The target is a putative Zn-dependent protease with an MMP-like domain, from Alphaproteobacteria.

Target sequence: MTQADASPTAAAASWSAARAPGADVFAALAEAAVASIPEPLRGYLGDIAFRVAEFPDEDVIRDLDLDSPFDILGLYQGISLAEKSNFDSGALPDTITLYRRPILDVWAEGEETLGDLITHVLIHEVGHHFGLSDADMEALEAAADG

Starting minibinder: QPILARMTEEELEKLAEFMFEFYEEREEEEEEEEGEGERERRRARRKRAFLLWLENLLNNGNKSLPTR

This is the structural model for those sequences.
Amino acid sequence: MTQADASPTAAAASWSAARAPGADVFAALAEAAVASIPEPLRGYLGDIAFRVAEFPDEDVIRDLDLDSPFDILGLYQGISLAEKSNFDSGALPDTITLYRRPILDVWAEGEETLGDLITHVLIHEVGHHFGLSDADMEALEAAADG
Amino acid sequence: QPILARMTEEELEKLAEFMFEFYEEREEEEEEEEGEGERERRRARRKRAFLLWLENLLNNGNKSLPTR
């Protein structure tokens, strides 16, 4: 119909067929974010298991005393390397979980690309893996904001 | 013990620089309205804040570097 002047019409048609990014897209973007971490830092990530879930489980909501499942975008769960060096447990690997629905919600309200948002969430959880607290990372982010 | 306590000072500086640069990259645009002096003052503030953050990390028990 509007073939000759198709820019806005072509964009609308493209979005008509679009689907929300799925867990596989989140996993691919998370993998890209991890790949951007330079050595020697990358070596410290070892065997972290990366997961994508729709929402935090009821256990996570209860343990963190969340008011809403939308209150959290990612979660690091693990045992420090010092504890692992004791070789005294067949413990599960450390995990970083990204929460798809909460991330999509923040993405919809902001202007950040999905890749940049996922990278930000992931790097925050990596900071916890190294032992940085939320306060440590908030202070560093504030320093960078100038 | 967190990983921070087992890292060398060079590795800690690399971690700090990586995360600081990552946060810097996410900073919103504002330089369009800045003069040269304002841009220079902001850079100085960032550098001071970063160095204080790093020094605090190295000295206050978030880091187990030697020097007894």

Every structure and binding effect described here was computed, not measured.

## Variant 1

Glu24Ala + Glu25Arg was predicted to leave binding about the same. Binder Glu24 had rested on target Ala144, which alanine only grazed, and position 25 made no lasting contact with either charge. Neither glutamate seemed important, and the starting design remained the running best.

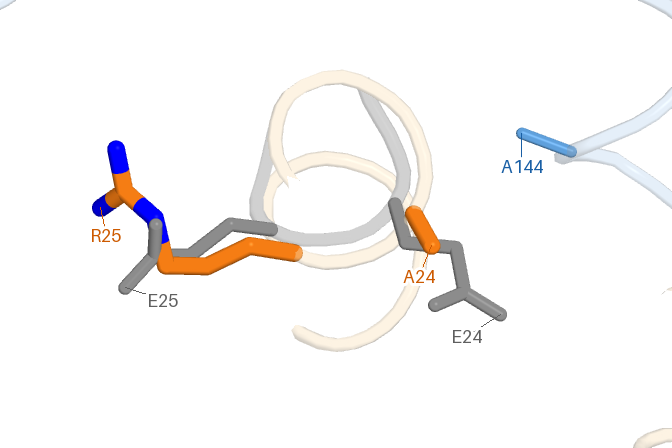
Glu24Ala + Glu25Arg with target Ala144; old side chains are gray, new ones orange and target residues blue. Only one of the repeated predictions is pictured each time, with dashes for its possible hydrogen bonds; a bond that most other predictions lack is treated as absent in the text.

## Variant 2

Gln1Ser + Phe22Val + Tyr23Met was computed to be strongly unfavorable, with no reliable binding mode. Binder Phe22 had covered target Thr119, His120 and Ile123, while Tyr23 lay against target Leu140 and Glu141. Losing two neighboring rings plausibly hollowed out the interface.

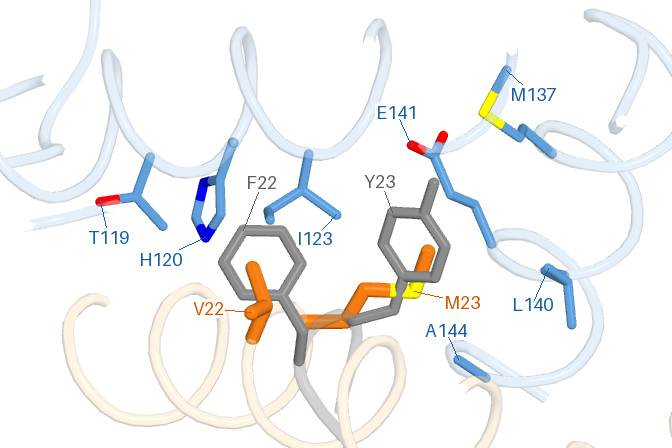
Phe22Val + Tyr23Met near target Thr119, His120, Ile123, Leu140 and Glu141.

## Variant 3

For Gln1Trp + Glu24Trp, the predicted effect was strongly negative. The binder could not be placed with confidence. Its original residues had only brushed target Leu81 and leaned on target Ala144, so the old contacts hardly explain this, though the added bulk may have been difficult to accommodate.

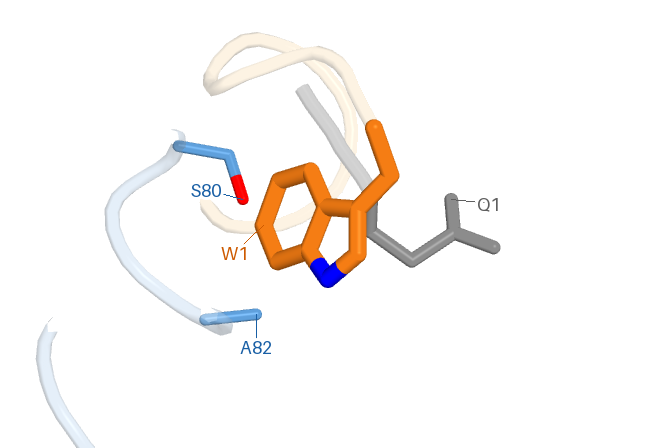
Gln1Trp near target Ser80 and Ala82.

## Variant 4

Tyr23Met + Leu54Trp + Leu57Ile was predicted to impair binding severely, leaving no trustworthy pose. Of the replaced binder residues, only Tyr23 had been well engaged, against target Leu140 and Glu141. That made Tyr23Met, shared with variant 2, the likeliest cause, although it was not isolated.

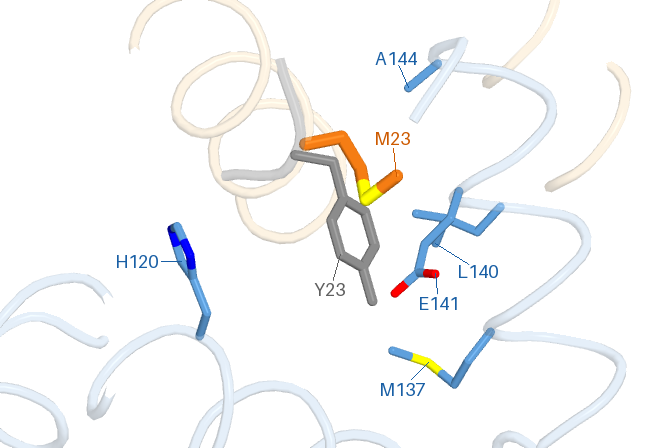
Tyr23Met among target His120, Met137, Leu140, Glu141 and Ala144.

## Variant 5

Gln1Ser + Trp53Leu + Leu54Trp was computed to be favorable and became the running best. Binder Leu53 kept the old tryptophan's contacts with target Ala139 and Leu140 but gave up Leu132 and Asp136. The pose shifted, and binder Trp54, at a previously idle position, reached target Leu140, while binder Leu57 settled onto target Asp136 and Leu140.

Binder Ser1 hydrogen-bonded to the backbone of target Phe130, as binder Ile3 and Leu4 lost their backbone bonds to it. Fuller hydrophobic burial of target Leu140 may explain the gain, but no single substitution can be credited.

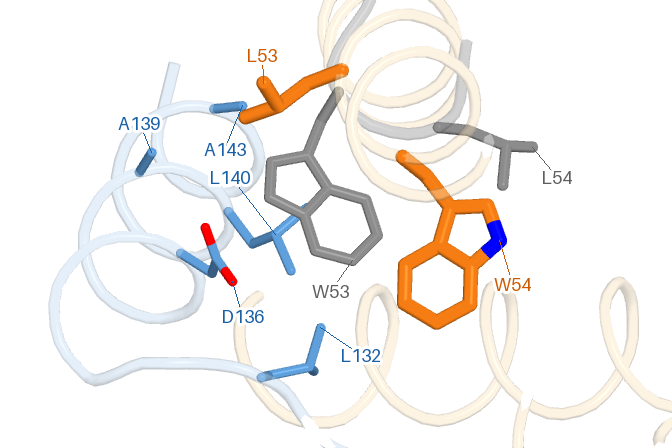
Trp53Leu + Leu54Trp near target Leu132, Asp136, Ala139 and Leu140.

## Variant 6

Phe22Val + Arg46Lys + Phe50Tyr had a large negative predicted effect. Binder Val22 still reached target Ile123, but a backbone hydrogen bond replaced the ring's packing against target His120. Binder Lys46 lost arginine's hydrogen bond to the target Ala144 backbone and its contact with Asp145. Binder Tyr50 stayed on target Leu140, adding a hydroxyl that could be costly to bury. Any of these might have contributed.

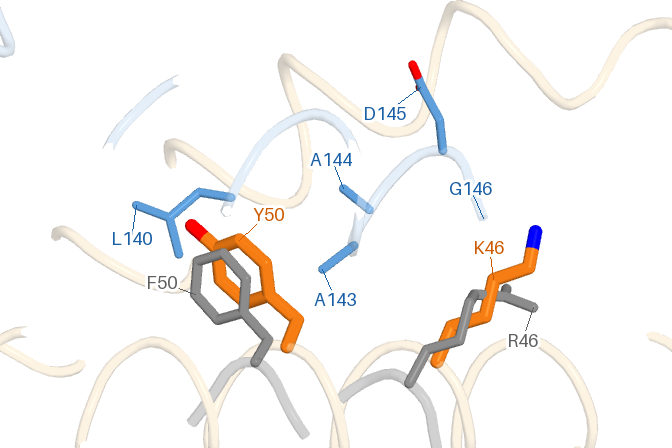
Arg46Lys + Phe50Tyr near target Leu140, Ala144, Asp145 and Gly146.

## Variant 7

Phe18Met + Arg26Tyr was predicted to impair binding greatly, and no dependable complex emerged. Binder Phe18 had occupied a hydrophobic patch formed by target Ile37, Pro38, Leu41 and Ile123. Binder Arg26 had hydrogen-bonded to target His120 and formed a salt bridge with Glu141, which neutral tyrosine cannot reproduce. Two anchors were probably weakened together.

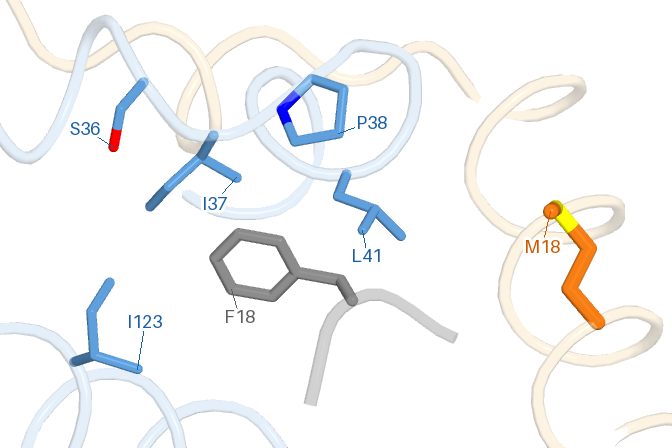
Phe18Met, overlaid on the earlier pose, with target Ile37, Pro38, Leu41 and Ile123.

## Variant 8

Glu27Ala + Leu57Ile was predicted to improve binding, and both substitutions joined the running best. Binder Glu27 had sat close to target Asp145, and alanine kept that contact without the like charge. Binder Ile57 retained target Asp136 and Leu140, while binder Met19 gained target Ile123 and binder Trp54 gained target Leu132. Relief of repulsion is a reasonable explanation, though snugger packing could also account for it.

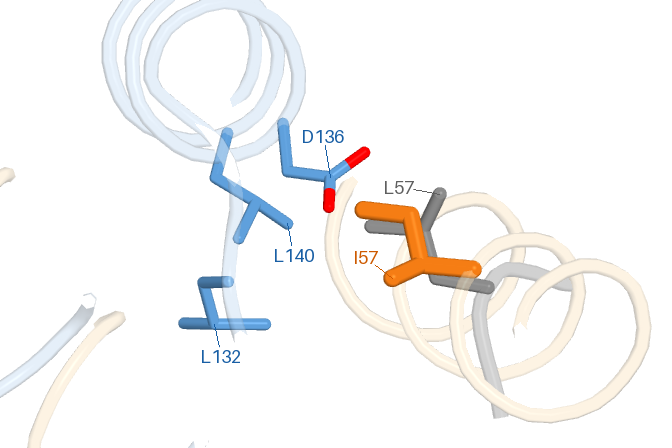
Leu57Ile beside target Leu132, Asp136 and Leu140.

## Variant 9

With Phe18Ile + Phe22Thr + Leu53Trp, the predicted effect was sharply negative, and the binder's placement became uncertain. Both of its phenylalanines flanking target Ile123 gave way to smaller, branched residues, which probably covered that surface poorly. The restored Trp53 may also have fitted badly next to binder Trp54.

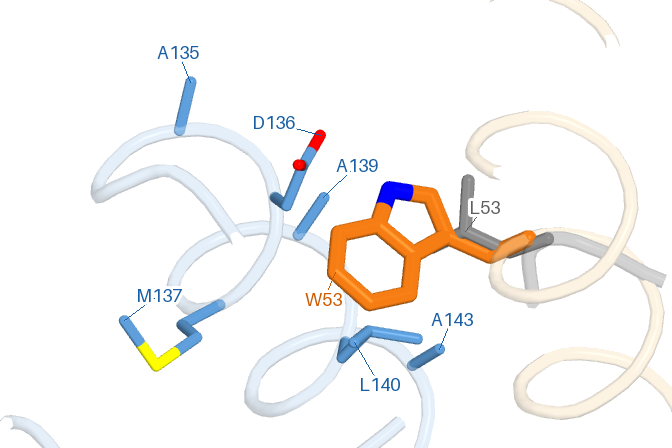
Leu53Trp, overlaid on the earlier pose, near target Asp136, Ala139 and Leu140.

## Variant 10

Leu15Phe + Glu24Met was computed to be roughly neutral and was not kept. Binder Phe15 added target Leu132 to its contacts with Leu41 and Phe130, and binder Met24 rested on target Ala144. The backbone bonds from binder Ile3 and Leu4 to target Phe130 returned, but binder Ser1 lost its bond and Trp54 left target Leu132. The exchanges apparently cancelled out.

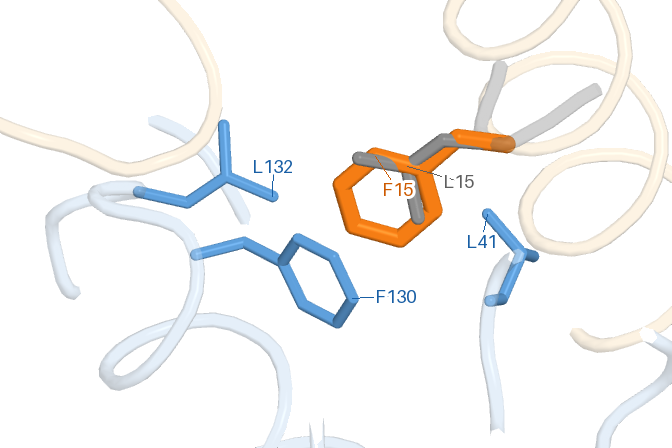
Leu15Phe with target Leu41, Phe130 and Leu132.

## Variant 11

Arg6Trp + Glu11Met + Phe18Met was computed to be highly unfavorable. Binder Trp6 reached target Tyr44, but binder Ile3 and Met7 lost contact with that ring. Binder Met11 lacked glutamate's hydrogen bond to target Tyr44 and its contact with Pro40, and binder Met18 fell short of target Ile123. The added hydrophobic bulk seemed a poor trade for these specific interactions.

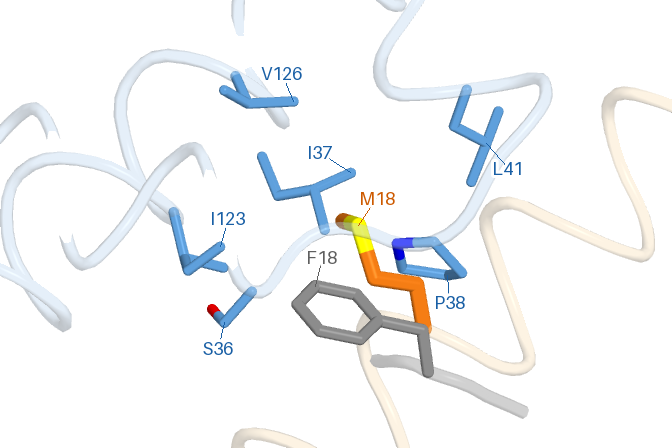
Phe18Met among target Ile37, Pro38, Leu41, Ile123 and Val126.

## Variant 12

The predicted effect of Ile3Tyr + Lys14Pro was strongly negative. Binder Ile3 had nestled against target Tyr44, His129 and Phe130, whereas tyrosine found no stable partner. Binder Pro14 still touched target Pro40, but proline lacks the amide hydrogen that helical bonding needs and may have distorted the second helix. Nearby binder Glu11 lost its contact with target Pro40.

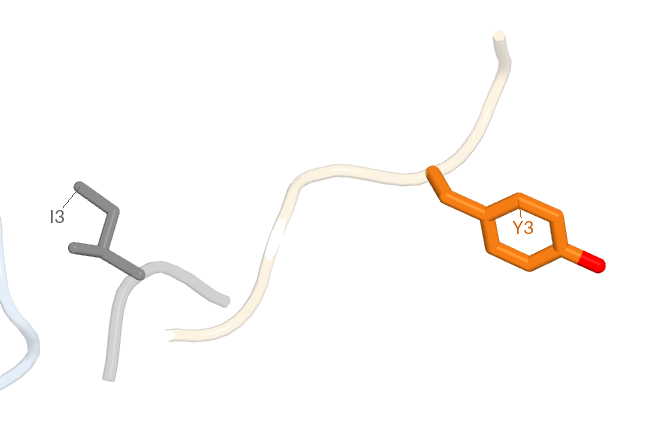
Ile3Tyr, with the old binder overlaid on the new pose and no target residue near enough to draw.

## Variant 13

Pro2Tyr + Ala27His made little difference to predicted binding, so the running best stood. Binder His27 hydrogen-bonded to target Glu141 while staying against Asp145, but binder Tyr2 lost proline's contact with target Leu81. Binder Met19 also left target Ile123, and these losses perhaps offset the new bond.

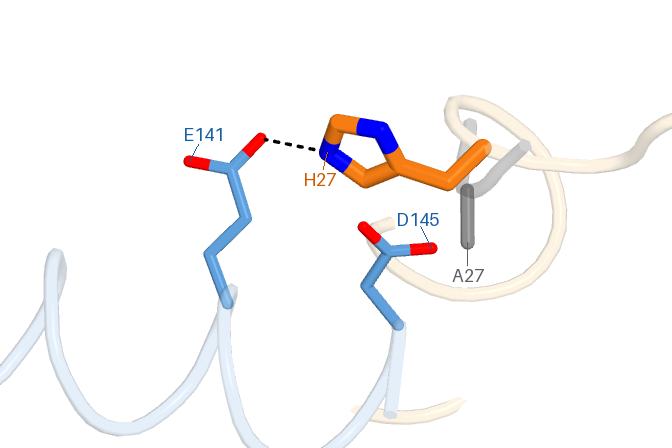
Ala27His with target Glu141 and Asp145.

## Variant 14

Pro2Phe + Leu4Gln + Phe50Val was predicted to impair binding substantially. In a shifted pose, binder Phe2 met target Ala82 instead of Leu81, polar Gln4 let go of target Phe130, and Val50 scarcely reached target Leu140. Binder Glu31 also came near the like-charged target Asp145. Thinner hydrophobic packing at two separate sites was a likely cause.

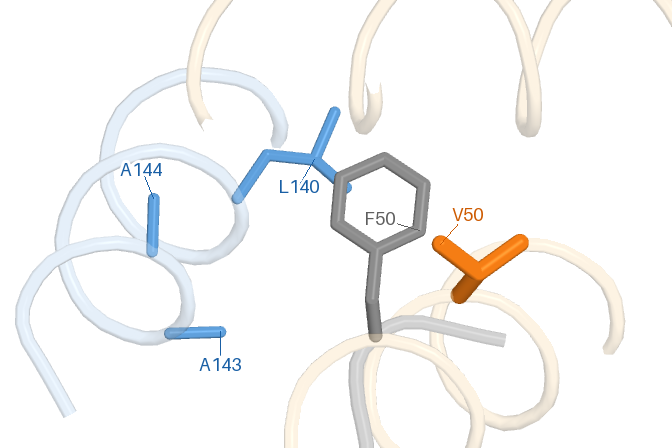
Phe50Val near target Leu140, Ala143 and Ala144.

## Variant 15

Glu28Arg + Arg46Ile + Ile57Tyr was computed to be very unfavorable. The binder moved, and its Arg28 formed no lasting pair with target Asp145. Binder Ile46 touched target Ala144 rather than Asp145 and Gly146, and binder Tyr57 came away from target Asp136 and Leu140. With binder Leu53 also leaving target Ala139, the third helix appeared to lose much of its grip.

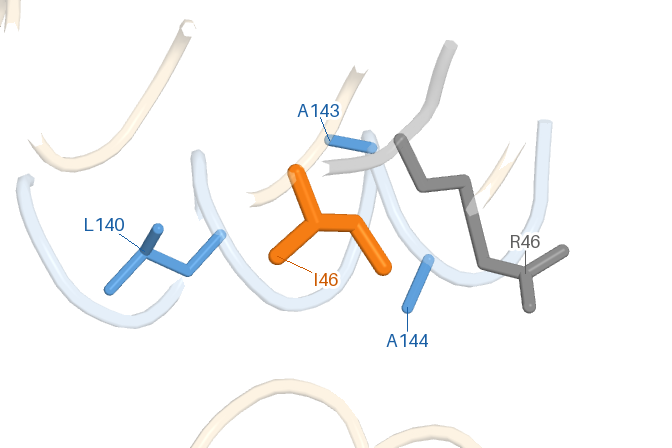
Arg46Ile near target Leu140, Ala143 and Ala144, with the old binder overlaid on the new pose.

## Variant 16

For Ile3Asn + Phe18Tyr + Ile57His, the predicted effect was heavily negative, with no credible bound arrangement. Each substitution made a hydrophobic binder contact more polar, opposite target Phe130, Ile123 and Leu140 respectively. The cost of stripping water from those groups is a plausible reason.

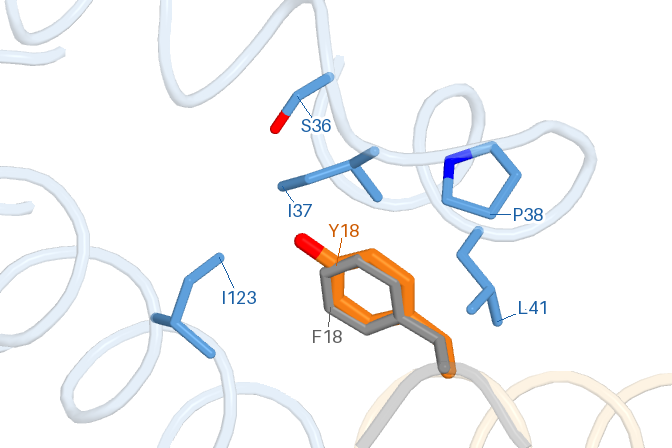
Phe18Tyr with target Ser36, Ile37, Pro38, Leu41 and Ile123.

## The resulting design

The overall best was variant 8, carrying Gln1Ser + Glu27Ala + Trp53Leu + Leu54Trp + Leu57Ile. It was predicted to bind far better than the starting design, with a confidently modelled interface.

Final sequence: SPILARMTEEELEKLAEFMFEFYEERAEEEEEEEGEGERERRRARRKRAFLLLWENILNNGNKSLPTR

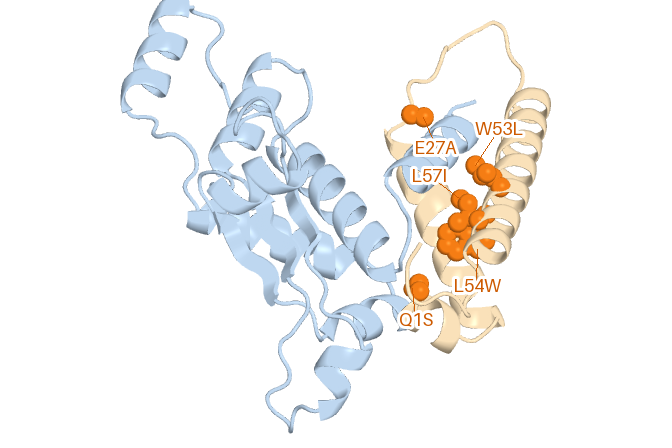
The final complex, with the target pale blue, the binder pale orange and side chains changed from the start as orange spheres.

## What this target wants

The predictions favored aromatic residues along the binder's second helix: Phe18 in the patch around target Leu41 and Ile123, Phe22 against target His120, and Tyr23 over target Leu140. On the third helix, they favored binder Phe50, Leu53, Trp54 and Ile57 gathered around that same leucine, and near the N-terminus, aliphatic Ile3 and Leu4 against target Phe130.

The favored polar arrangement kept binder Glu11 at target Tyr44, Arg26 near target His120 and Glu112, and Arg46 at the target's C-terminus, with an uncharged residue at binder position 27 facing target Asp145. Binder positions 15, 24 and 25 tolerated some change without predicted gain.

The predictions disfavored variants that shrank the aromatic anchors at binder positions 18, 22, 23 and 50, made hydrophobic contacts polar, put proline within the second helix, or placed tyrosine at position 3 or 57. Because substitutions always came in groups, each of these positional preferences remains an inference.